# Shaping an antibody against single-stranded DNA-binding protein

Target, a single-stranded DNA-binding protein from Chloroflexota: MVSLNKLMLIGNVGTDPDMRYTPNGKAVTTFRLAVTRRFNGPDGEKQDDTEWFTAVTWNALAEQCSQWLTKGRRVFVEGRIKSNSWTGADGVTRFSNEIIASRVLFLDRGENQSNGGERQPVAAQASPDSQESSPSQGSEEDLPW

Starting antibody Fv, with heavy (HC) and light (LC) chains each numbered sequentially: VH: QVQLQESGPGLVKPSETLSLTCTVSGFDIDWGYWHWVRQAPGKGLEWLGVIEYNGETYYNTPFTSRLTISVDTSKNQFSLKLSSVTAADTAVYYCARDYQQYFDHWGQGTLVTVSS VL: EIVLTQSPDFQSVTPKEKVTITCRASQSVRNYLHWYQQKPDQSPKLLIKHATTLESGIPSRFSGSGSGTDFTLTINSLEAEDAATYYCQQGFLGLATFGQGTKLEIK

Co-folded model of the target and the binder:
């Protein structure tokens, strides 16, 4: 049986990245991602709708994001959606929109870039498993903008 | 600016449940890592546990049977319940925010005394 | 369970002297070892994060070193306001623990 779970987002980083190590020793870096769309409201006014995601990055991608990502940067994130929900003692169901990232592209000029012209975004690929013999053909799907 | 403030009763009878609330301002509690730490009079800091943005909780081993940490996102609060308290649970209780596994923000602390 | 052992438990010091406090972890915590200062009736205050990184607003006389299991907090040229209790804390693998504390007093 074949299934597809693919999510692609462009947005702004809402929090500085939080890198830590899980109990099994794997690196994980998380950050909030704000994805905003503009639309016409019921009364014809232009309105913004911002959706927040928690981006989860693992291993080498986690280390790259922790090193280079900062709050406010504009990024492309590709991965799979994982929605979590739980009900607290107050009876309220809470939701967490997570994207388990396989690729993160930095779409703006980096903080350490003081000179020169614009460069192509650098693809960062996730390799969550310790065994990664070679990237699949999908790992070469960069979107030069 | 992120601020944390503990609230709750300062006196709890033995065998009852200690219940505290931490109110967070300047940051949405639905993201992050939220901890309770306590300090008995004249003693050191003792980590109690954490609730994470995804609802997972982790408790220090001595407290796993008595401790519950929960969150109320509508009030931007997280809470501590410690059951079956004794005089040994008398302490100043702090809430704290974790960033990159260090505590960058602390509440001012609230003293809870367990006494008949 | 990761146990942090600080040394010394107490130290009485003269202003302007160099002070060294150590923290030993029962197993490696990499660089996930942090230092806090706590004055009487106050919350702990972060000094050093990730073993060596000085927190913003902390005087440069404070420094941290070490990795793995052995860590050191150094105060170069102690000032009177540095009289406090100091704690190390580890957060490696998602579970936090504190050292027992080191109290510094002014002679």
């Amino acid at each position: 049986m074949v299934s597809l779970n693919k999510l692609m987002l462009i947005g702004n980083v809402g929090t500085d990245p939080d890198m830590r190590y899980t109990p099994n020793g794997k690196a994980v870096t998380t950050f909030r991602l704000a994805v905003t769309r503009r639309f016409n409201g019921p009364d014809g006014e232009k309105q913004d709708d911002t959706e927040w995601f928690t981006a989860v990055t693992w291993n080498a991608l986690a280390e790259q994001c922790s090193q280079w990502l900062t709050k406010g940067r504009r990024v492309f994130v590709e991965g799979r959606i994982k929605s979590n929900s739980w009900t607290g003692a107050d009876g309220v169901t809470r939701f967490s929109n997570e994207i388990i990232a396989s690729r993160v592209l930095f779409l703006d000029r980096g903080e350490n870039q003081s000179n020169g012209g614009e460069r192509q975004p650098v693809a960062a690929q996730a390799s969550p498993d310790s065994q990664e013999s070679s990237p699949s053909q999908g790992s070469e799907e960069d979107l030069p903008w | 600016q992120v601020q944390l403030q503990e609230s709750g009763p300062g006196l709890v009878k033995p065998s009852e449940t200690l219940s505290l609330t931490c109110t967070v301002s300047g940051f949405d509690i639905d993201w992050g890592y939220w901890h309770w730490v306590r300090q008995a009079p004249g003693k050191g800091l003792e980590w109690l546990g954490v609730i994470e943005y995804n609802g997972e909780t982790y408790y220090n081993t001595p407290f796993t049977s008595r401790l519950t940490i929960s969150v109320d996102t509508s009030k931007n609060q997280f809470s501590l319940k410690l059951s079956s308290v004794t005089a040994a649970d008398t302490a100043v209780y702090y809430c704290a925010r974790d960033y990159q596994q260090y505590f960058d923000h602390w509440g001012q602390g609230t003293l809870v005394t367990v006494s008949s | 369970e990761i146990v942090l052992t600080q040394s010394p438990d107490f130290q009485s010091v003269t202003p302007k002297e160099k002070v060294t406090i150590t923290c030993r972890a029962s197993q490696s915590v990499r660089n996930y070892l942090h230092w806090y200062q706590q004055k009487p009736d106050q919350s702990p205050k972060l000094l050093i994060k990730h073993a060596t990184t000085l927190e913003s607003g902390i005087p440069s006389r404070f420094s941290g070193s070490g990795s793995g299991t052995d860590f050191t907090l150094t105060i170069n040229s102690l000032e009177a306001e540095d009289a406090a209790t100091y704690y190390c804390q580890q957060g490696f693998l998602g579970l936090a623990t504190f050292g027992q504390g080191t109290k510094l007093e002014i002679k």

Every structure and binding effect described here is computed, not measured.

## Around target Arg20 and Tyr21

Variant 1 has glutamine in place of HC Trp31, lysine in place of LC Arg30 and isoleucine in place of LC Tyr32. The tryptophan rests against target Phe31, Arg32 and Thr54. Both LC residues touch target Tyr21, the arginine hydrogen-bonding to it and the tyrosine to the Met19 backbone. What is the net effect on binding?

Prediction: A net gain, making this the template, the design that subsequent substitutions build on. Glutamine touches only target Arg32, and both LC replacements keep just their packing. However, LC Leu93 gains a backbone hydrogen bond with target Tyr21, which may offset the losses.

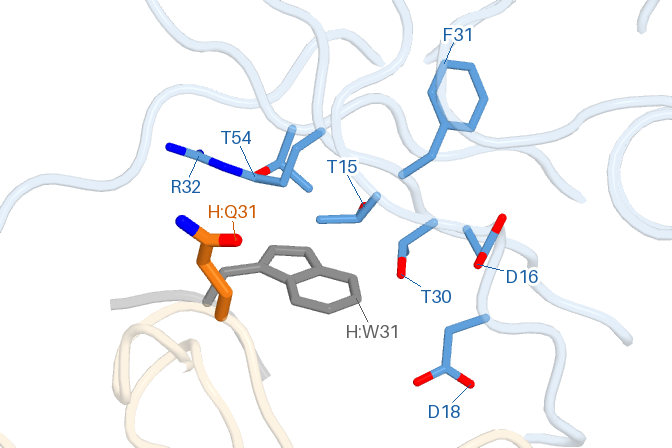
Glutamine (orange) in place of HC Trp31 (gray), near target Phe31, Arg32 and Thr54 (blue). Only one of the repeated predictions is pictured each time, with dashes for its possible hydrogen bonds; the description keeps to bonds found in a majority of the models.

Variant 2 puts tyrosine in place of HC Asn54, Asp98 and Gln101. The asparagine's backbone bonds to target Trp86, the aspartate forms a salt bridge with Arg20, and the glutamine contacts Arg20 and Tyr21. What binding outcome should we expect?

Prediction: Likely much impaired, with no reliable pose. Losing the salt bridge and adding bulky rings are plausible causes.

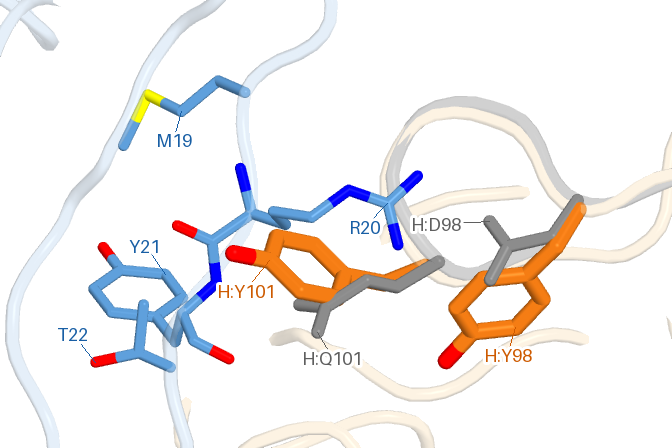
Tyrosine in place of HC Asp98 and Gln101, laid onto the template's pose near target Arg20.

Variant 3 has leucine in place of HC Gln31 and Tyr53, lysine in place of HC Tyr99 and aspartate in place of HC Gln101. The originals contact target Arg32, Glu98, Pro17/Asp18 and Arg20/Tyr21, respectively. Does this raise, lower or preserve binding?

Prediction: It lowers binding sharply. No convincing complex emerges, perhaps partly because leucine cannot keep the hydrogen bond to target Glu98.

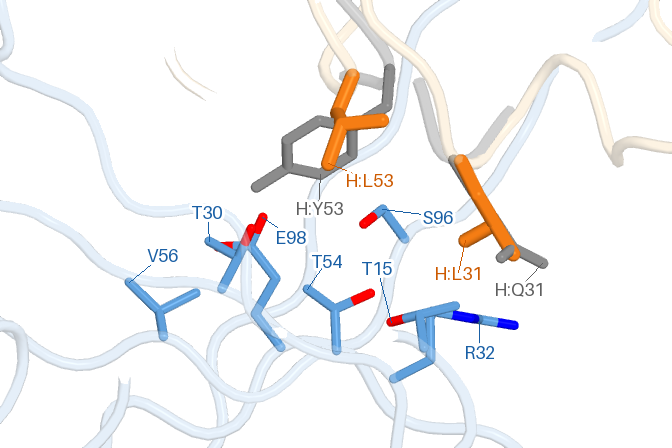
Leucine in place of HC Gln31 and Tyr53, laid onto the template's pose near target Arg32 and Glu98.

Variant 4 has tryptophan in place of HC Tyr33, lysine in place of HC Tyr53 and glutamate in place of LC Ile32. These positions meet target Arg20, Glu98 and Tyr21, respectively. Would it improve our hit?

Prediction: No, a major setback. Its placement is too uncertain to reveal why, though burying a charge against target Tyr21 could be costly.

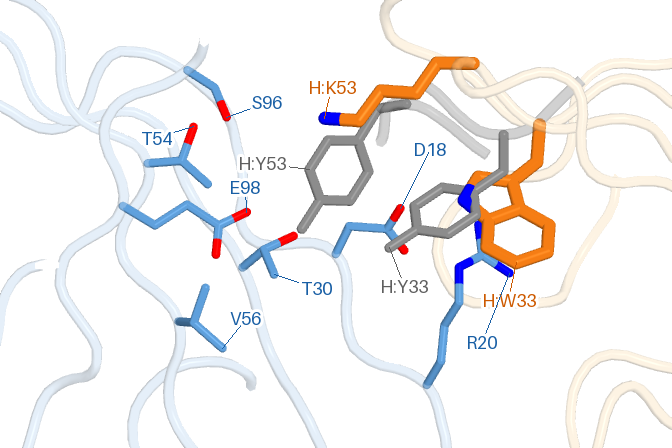
Tryptophan in place of HC Tyr33 and lysine in place of HC Tyr53, near target Arg20 and Glu98.

Variant 5 has leucine in place of HC Tyr99, proline in place of LC Phe92 and tryptophan in place of LC Leu93. The tyrosine lies against target Pro17 and Asp18, while the LC pair covers target Tyr21 through Pro23. Would this hurt the antibody's grip?

Prediction: Yes, severely, leaving no dependable pose. Two aromatic contacts are removed, and proline may distort the LC loop.

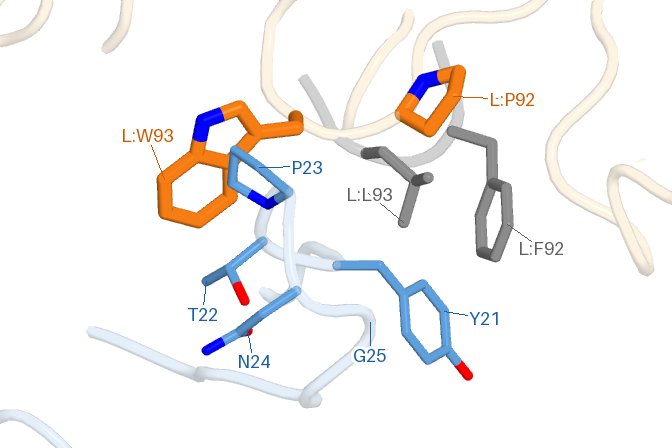
Proline in place of LC Phe92 and tryptophan in place of LC Leu93, laid onto the template's pose near target Tyr21.

## Target Trp86 and the stretch from Thr15 to Gly25

Variant 6 has valine in place of HC Asn54 and glycine in place of LC Leu93. Their backbones bond to target Trp86 and Tyr21, respectively, and the leucine also touches Thr22 and Pro23. What is the net effect?

Prediction: A gain in binding, and a new template. The pose shifts: valine leans on target Trp86, glycine keeps the backbone bond, and LC Lys30 and Phe92 reach target Gly25. Shedding the leucine side chain may let the loop settle closer.

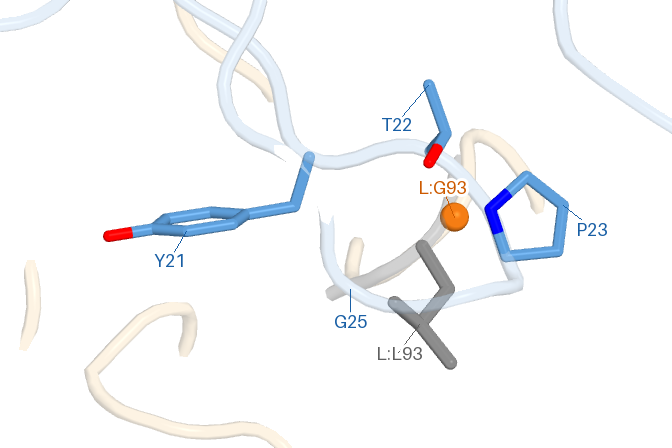
Glycine in place of LC Leu93, near target Tyr21, Pro23 and Gly25.

Variant 7 has arginine in place of HC Tyr33, which lies against target Arg20, and histidine in place of HC Tyr58, which grazes target Ser139 and Asp142. How should binding compare with the template's?

Prediction: Likely impaired. Histidine makes no lasting contact. Arginine pairs with target Asp18 but sits near Arg20, whose salt bridge to HC Asp98 disappears, suggesting that the added positive charge is disruptive.

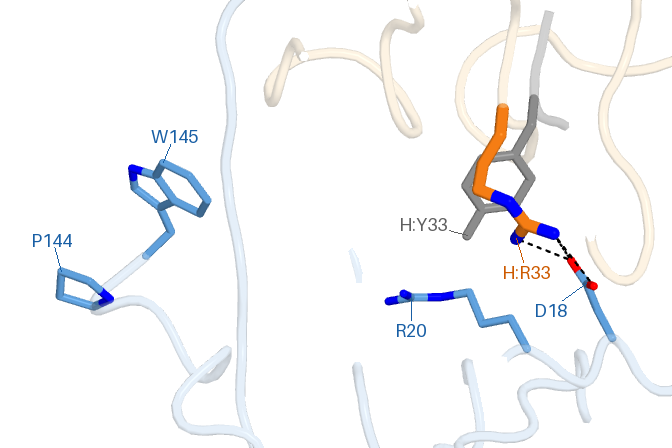
Arginine in place of HC Tyr33, near target Asp18 and Arg20.

Variant 8 has aspartate in place of HC Glu52, asparagine in place of HC Val54 and glutamine in place of HC Tyr99. The glutamate has no stable partner, the valine touches target Trp86, and the tyrosine contacts Pro17 and Asp18. Does binding rise, fall or hold?

Prediction: It falls. Asparagine hydrogen-bonds to target Ser96 and Glu98, but aspartate stays unengaged and glutamine only skims the surface. Losing the tyrosine's packing and its bond to the Pro17 backbone probably outweighs the new bonds.

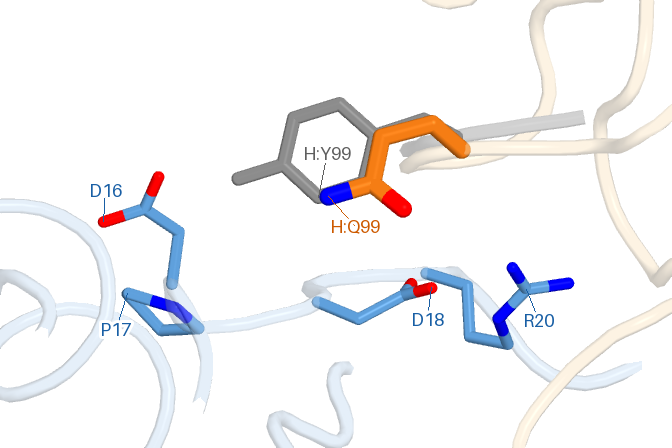
Glutamine in place of HC Tyr99, near target Pro17 and Asp18.

Variant 9 repeats aspartate in place of HC Glu52 and asparagine in place of HC Val54. It adds tryptophan in place of HC Gln31, which touches target Arg32, and lysine in place of LC Leu95, which lacks a regular contact. Would it improve our hit?

Prediction: Yes, an improvement that becomes the template. Tryptophan spreads across target Thr15, Thr30, Phe31, Arg32 and Thr54, hydrogen-bonding to Thr15. Asparagine bonds to target Trp86, Ser96 and Glu98, while the other two find no steady partner. The broad ring probably helps, with HC Tyr99 retained, though its contribution is not isolated.

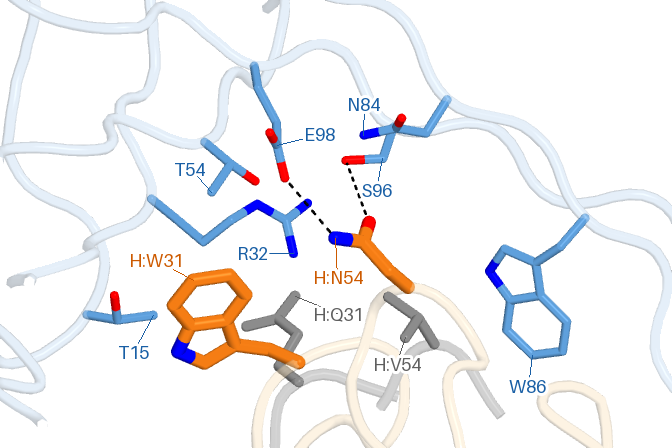
Tryptophan in place of HC Gln31 and asparagine in place of HC Val54, near target Arg32, Trp86 and Glu98.

## The strands bearing target Arg32 and Glu98

Variant 10 has phenylalanine in place of HC Trp31 and lysine in place of HC Asn54, whose contacts we just saw. It also has glutamine in place of HC Tyr99 and asparagine in place of HC Gln101, which line target Asp16 through Tyr21. Would the grip suffer?

Prediction: Yes, greatly. Lysine forms a salt bridge with target Glu98, but phenylalanine reaches only Thr15 and Arg32, glutamine merely brushes Asp16, and asparagine misses the Tyr21 backbone. The smaller side chains seem to fit less closely.

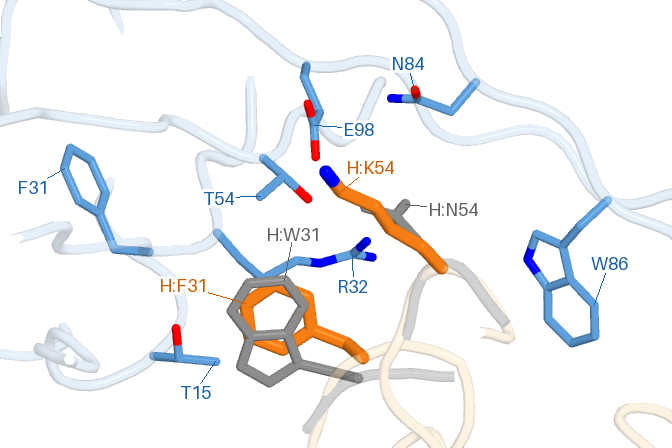
Phenylalanine in place of HC Trp31 and lysine in place of HC Asn54, near target Arg32 and Glu98.

Variant 11 has asparagine in place of HC Asp30, aspartate in place of HC Asn54, arginine in place of LC Phe92 and leucine in place of LC Gly93. The originals respectively graze target Arg32, bond to Trp86/Ser96/Glu98, cover Tyr21/Gly25 and bond to Tyr21. What should happen to binding?

Prediction: Likely impaired. HC Asn30 makes only glancing contacts, and both LC positions trade target Tyr21 for Pro23. HC Asp54 bonds to target Ser134 but lies near Glu98, which probably repels it.

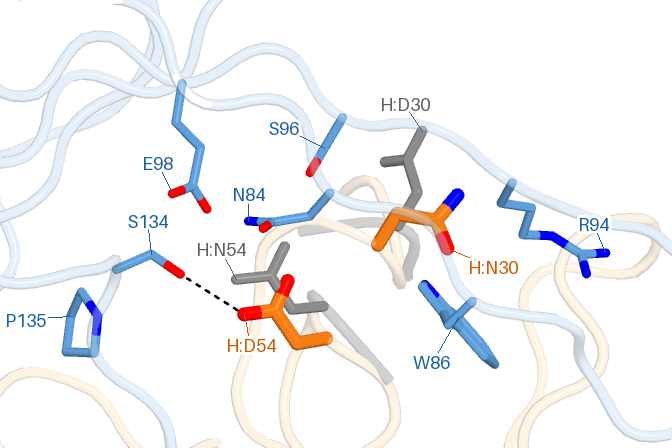
Asparagine in place of HC Asp30 and aspartate in place of HC Asn54, near target Trp86 and Glu98.

Variant 12 has phenylalanine in place of HC Trp31, glutamine in place of HC Tyr99, serine in place of LC Thr52 and leucine in place of LC Gly93. The threonine is unengaged, while the others hold the patches around target Arg32, Pro17 and Tyr21. Is binding raised, lowered or preserved?

Prediction: Lowered substantially. Serine remains unengaged, phenylalanine covers less surface, glutamine hardly reaches the target, and leucine loses the backbone bond. These losses probably add up.

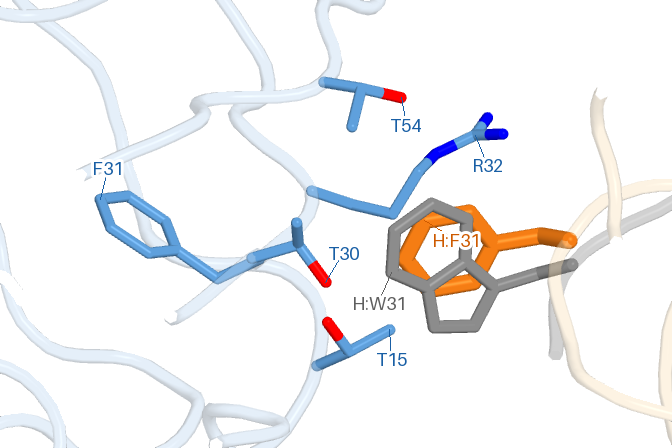
Phenylalanine in place of HC Trp31, near target Thr15, Phe31 and Arg32.

## Around target Asp16 and Asp18

Variant 13 has histidine in place of HC Tyr33, glutamate in place of HC Tyr99, methionine in place of HC Gln100 and threonine in place of LC Lys30. The originals meet target Arg20, Asp16 through Asp18, Asp18 and Tyr21/Gly25, respectively. Would it improve on the template?

Prediction: No, a large setback without a trustworthy pose. Glutamate beside two target aspartates may contribute.

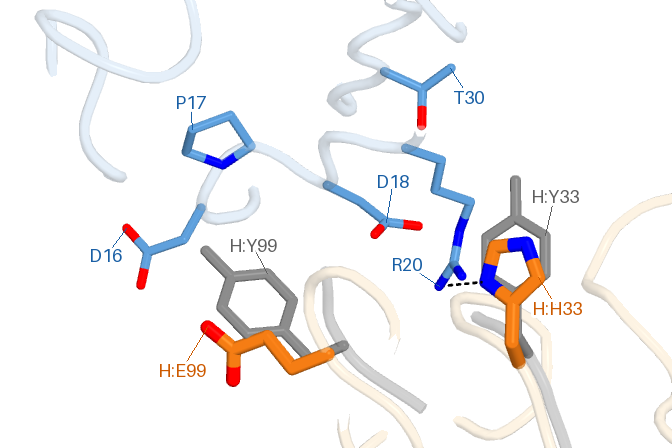
Histidine in place of HC Tyr33 and glutamate in place of HC Tyr99, near target Asp16, Asp18 and Arg20.

Variant 14 has threonine in place of HC Gly55, which brushes target Trp86, and arginine in place of HC Asp98 and Tyr99, the partners of target Arg20 and Asp16 through Asp18. Would this weaken the grip?

Prediction: Yes, drastically, and the antibody cannot be placed reliably. Reversing the charge opposite target Arg20 likely turns attraction into repulsion.

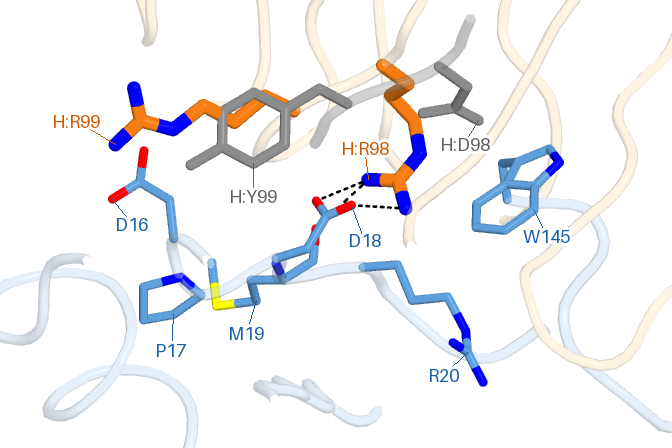
Arginine in place of HC Asp98 and Tyr99, near target Asp18 and Arg20.

Variant 15 has glutamine in place of HC Tyr99, arginine in place of LC Lys30 and leucine in place of LC Gly93. The tyrosine covers target Asp16 through Asp18, while the lysine and glycine bond to the backbones of target Gly25 and Tyr21. What is the net effect?

Prediction: A large loss in binding. Glutamine only grazes target Asp18, and although arginine touches Tyr21 and leucine touches Pro23, both hydrogen bonds vanish. Looser contact on both chains is the likely cause.

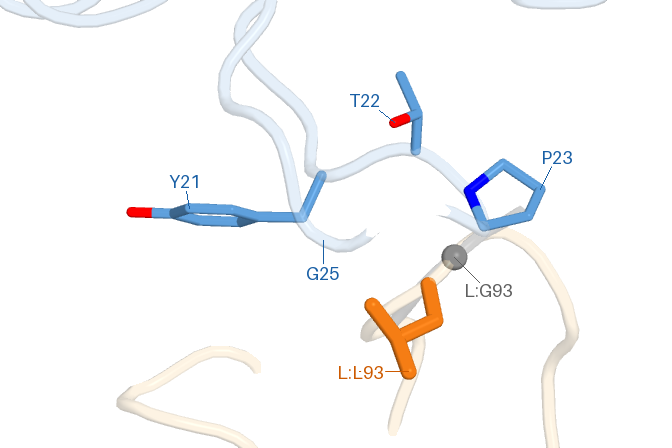
Leucine in place of LC Gly93, near target Tyr21 and Pro23.

## The whole interface

The best design is variant 9, predicted to bind far better than the start: VH: QVQLQESGPGLVKPSETLSLTCTVSGFDIDWGYWHWVRQAPGKGLEWLGVIDYNGETYYNTPFTSRLTISVDTSKNQFSLKLSSVTAADTAVYYCARDYQQYFDHWGQGTLVTVSS VL: EIVLTQSPDFQSVTPKEKVTITCRASQSVKNILHWYQQKPDQSPKLLIKHATTLESGIPSRFSGSGSGTDFTLTINSLEAEDAATYYCQQGFGGKATFGQGTKLEIK

It carries aspartate in place of HC Glu52, lysine in place of LC Arg30 and Leu95, isoleucine in place of LC Tyr32 and glycine in place of LC Leu93. HC Trp31 and Asn54 are restored.

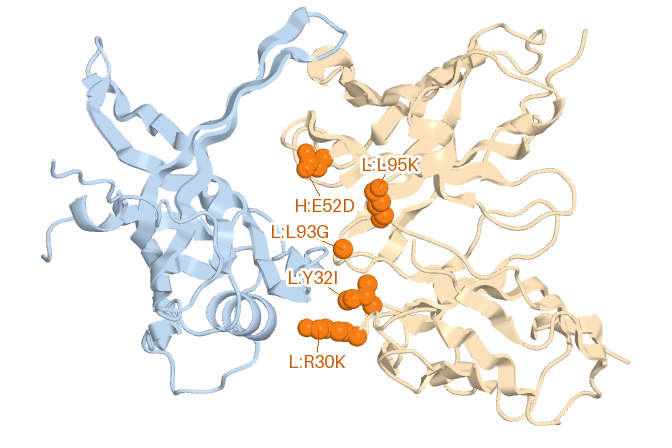
The final complex, with the target pale blue, the antibody pale orange and side chains differing from the start as orange spheres.

Because the substitutions come in groups, each position's preference is an inference. The predictions favor broad aromatics: HC Trp31 over the patch around target Arg32, and HC Tyr99 along target Asp16 through Asp18. Every variant replacing that tyrosine fares worse. They also favor HC Tyr33, Asp98 and Gln101 around target Arg20, and a neutral residue such as HC Asn54 near target Trp86 and Glu98. Target Tyr21 is best served by packing from LC Lys30, Ile32 and Phe92, with a backbone bond from the small LC Gly93.

The predictions argue against positive charge beside target Arg20, negative charge facing target Asp16, Asp18 or Glu98, and bulk at LC position 93.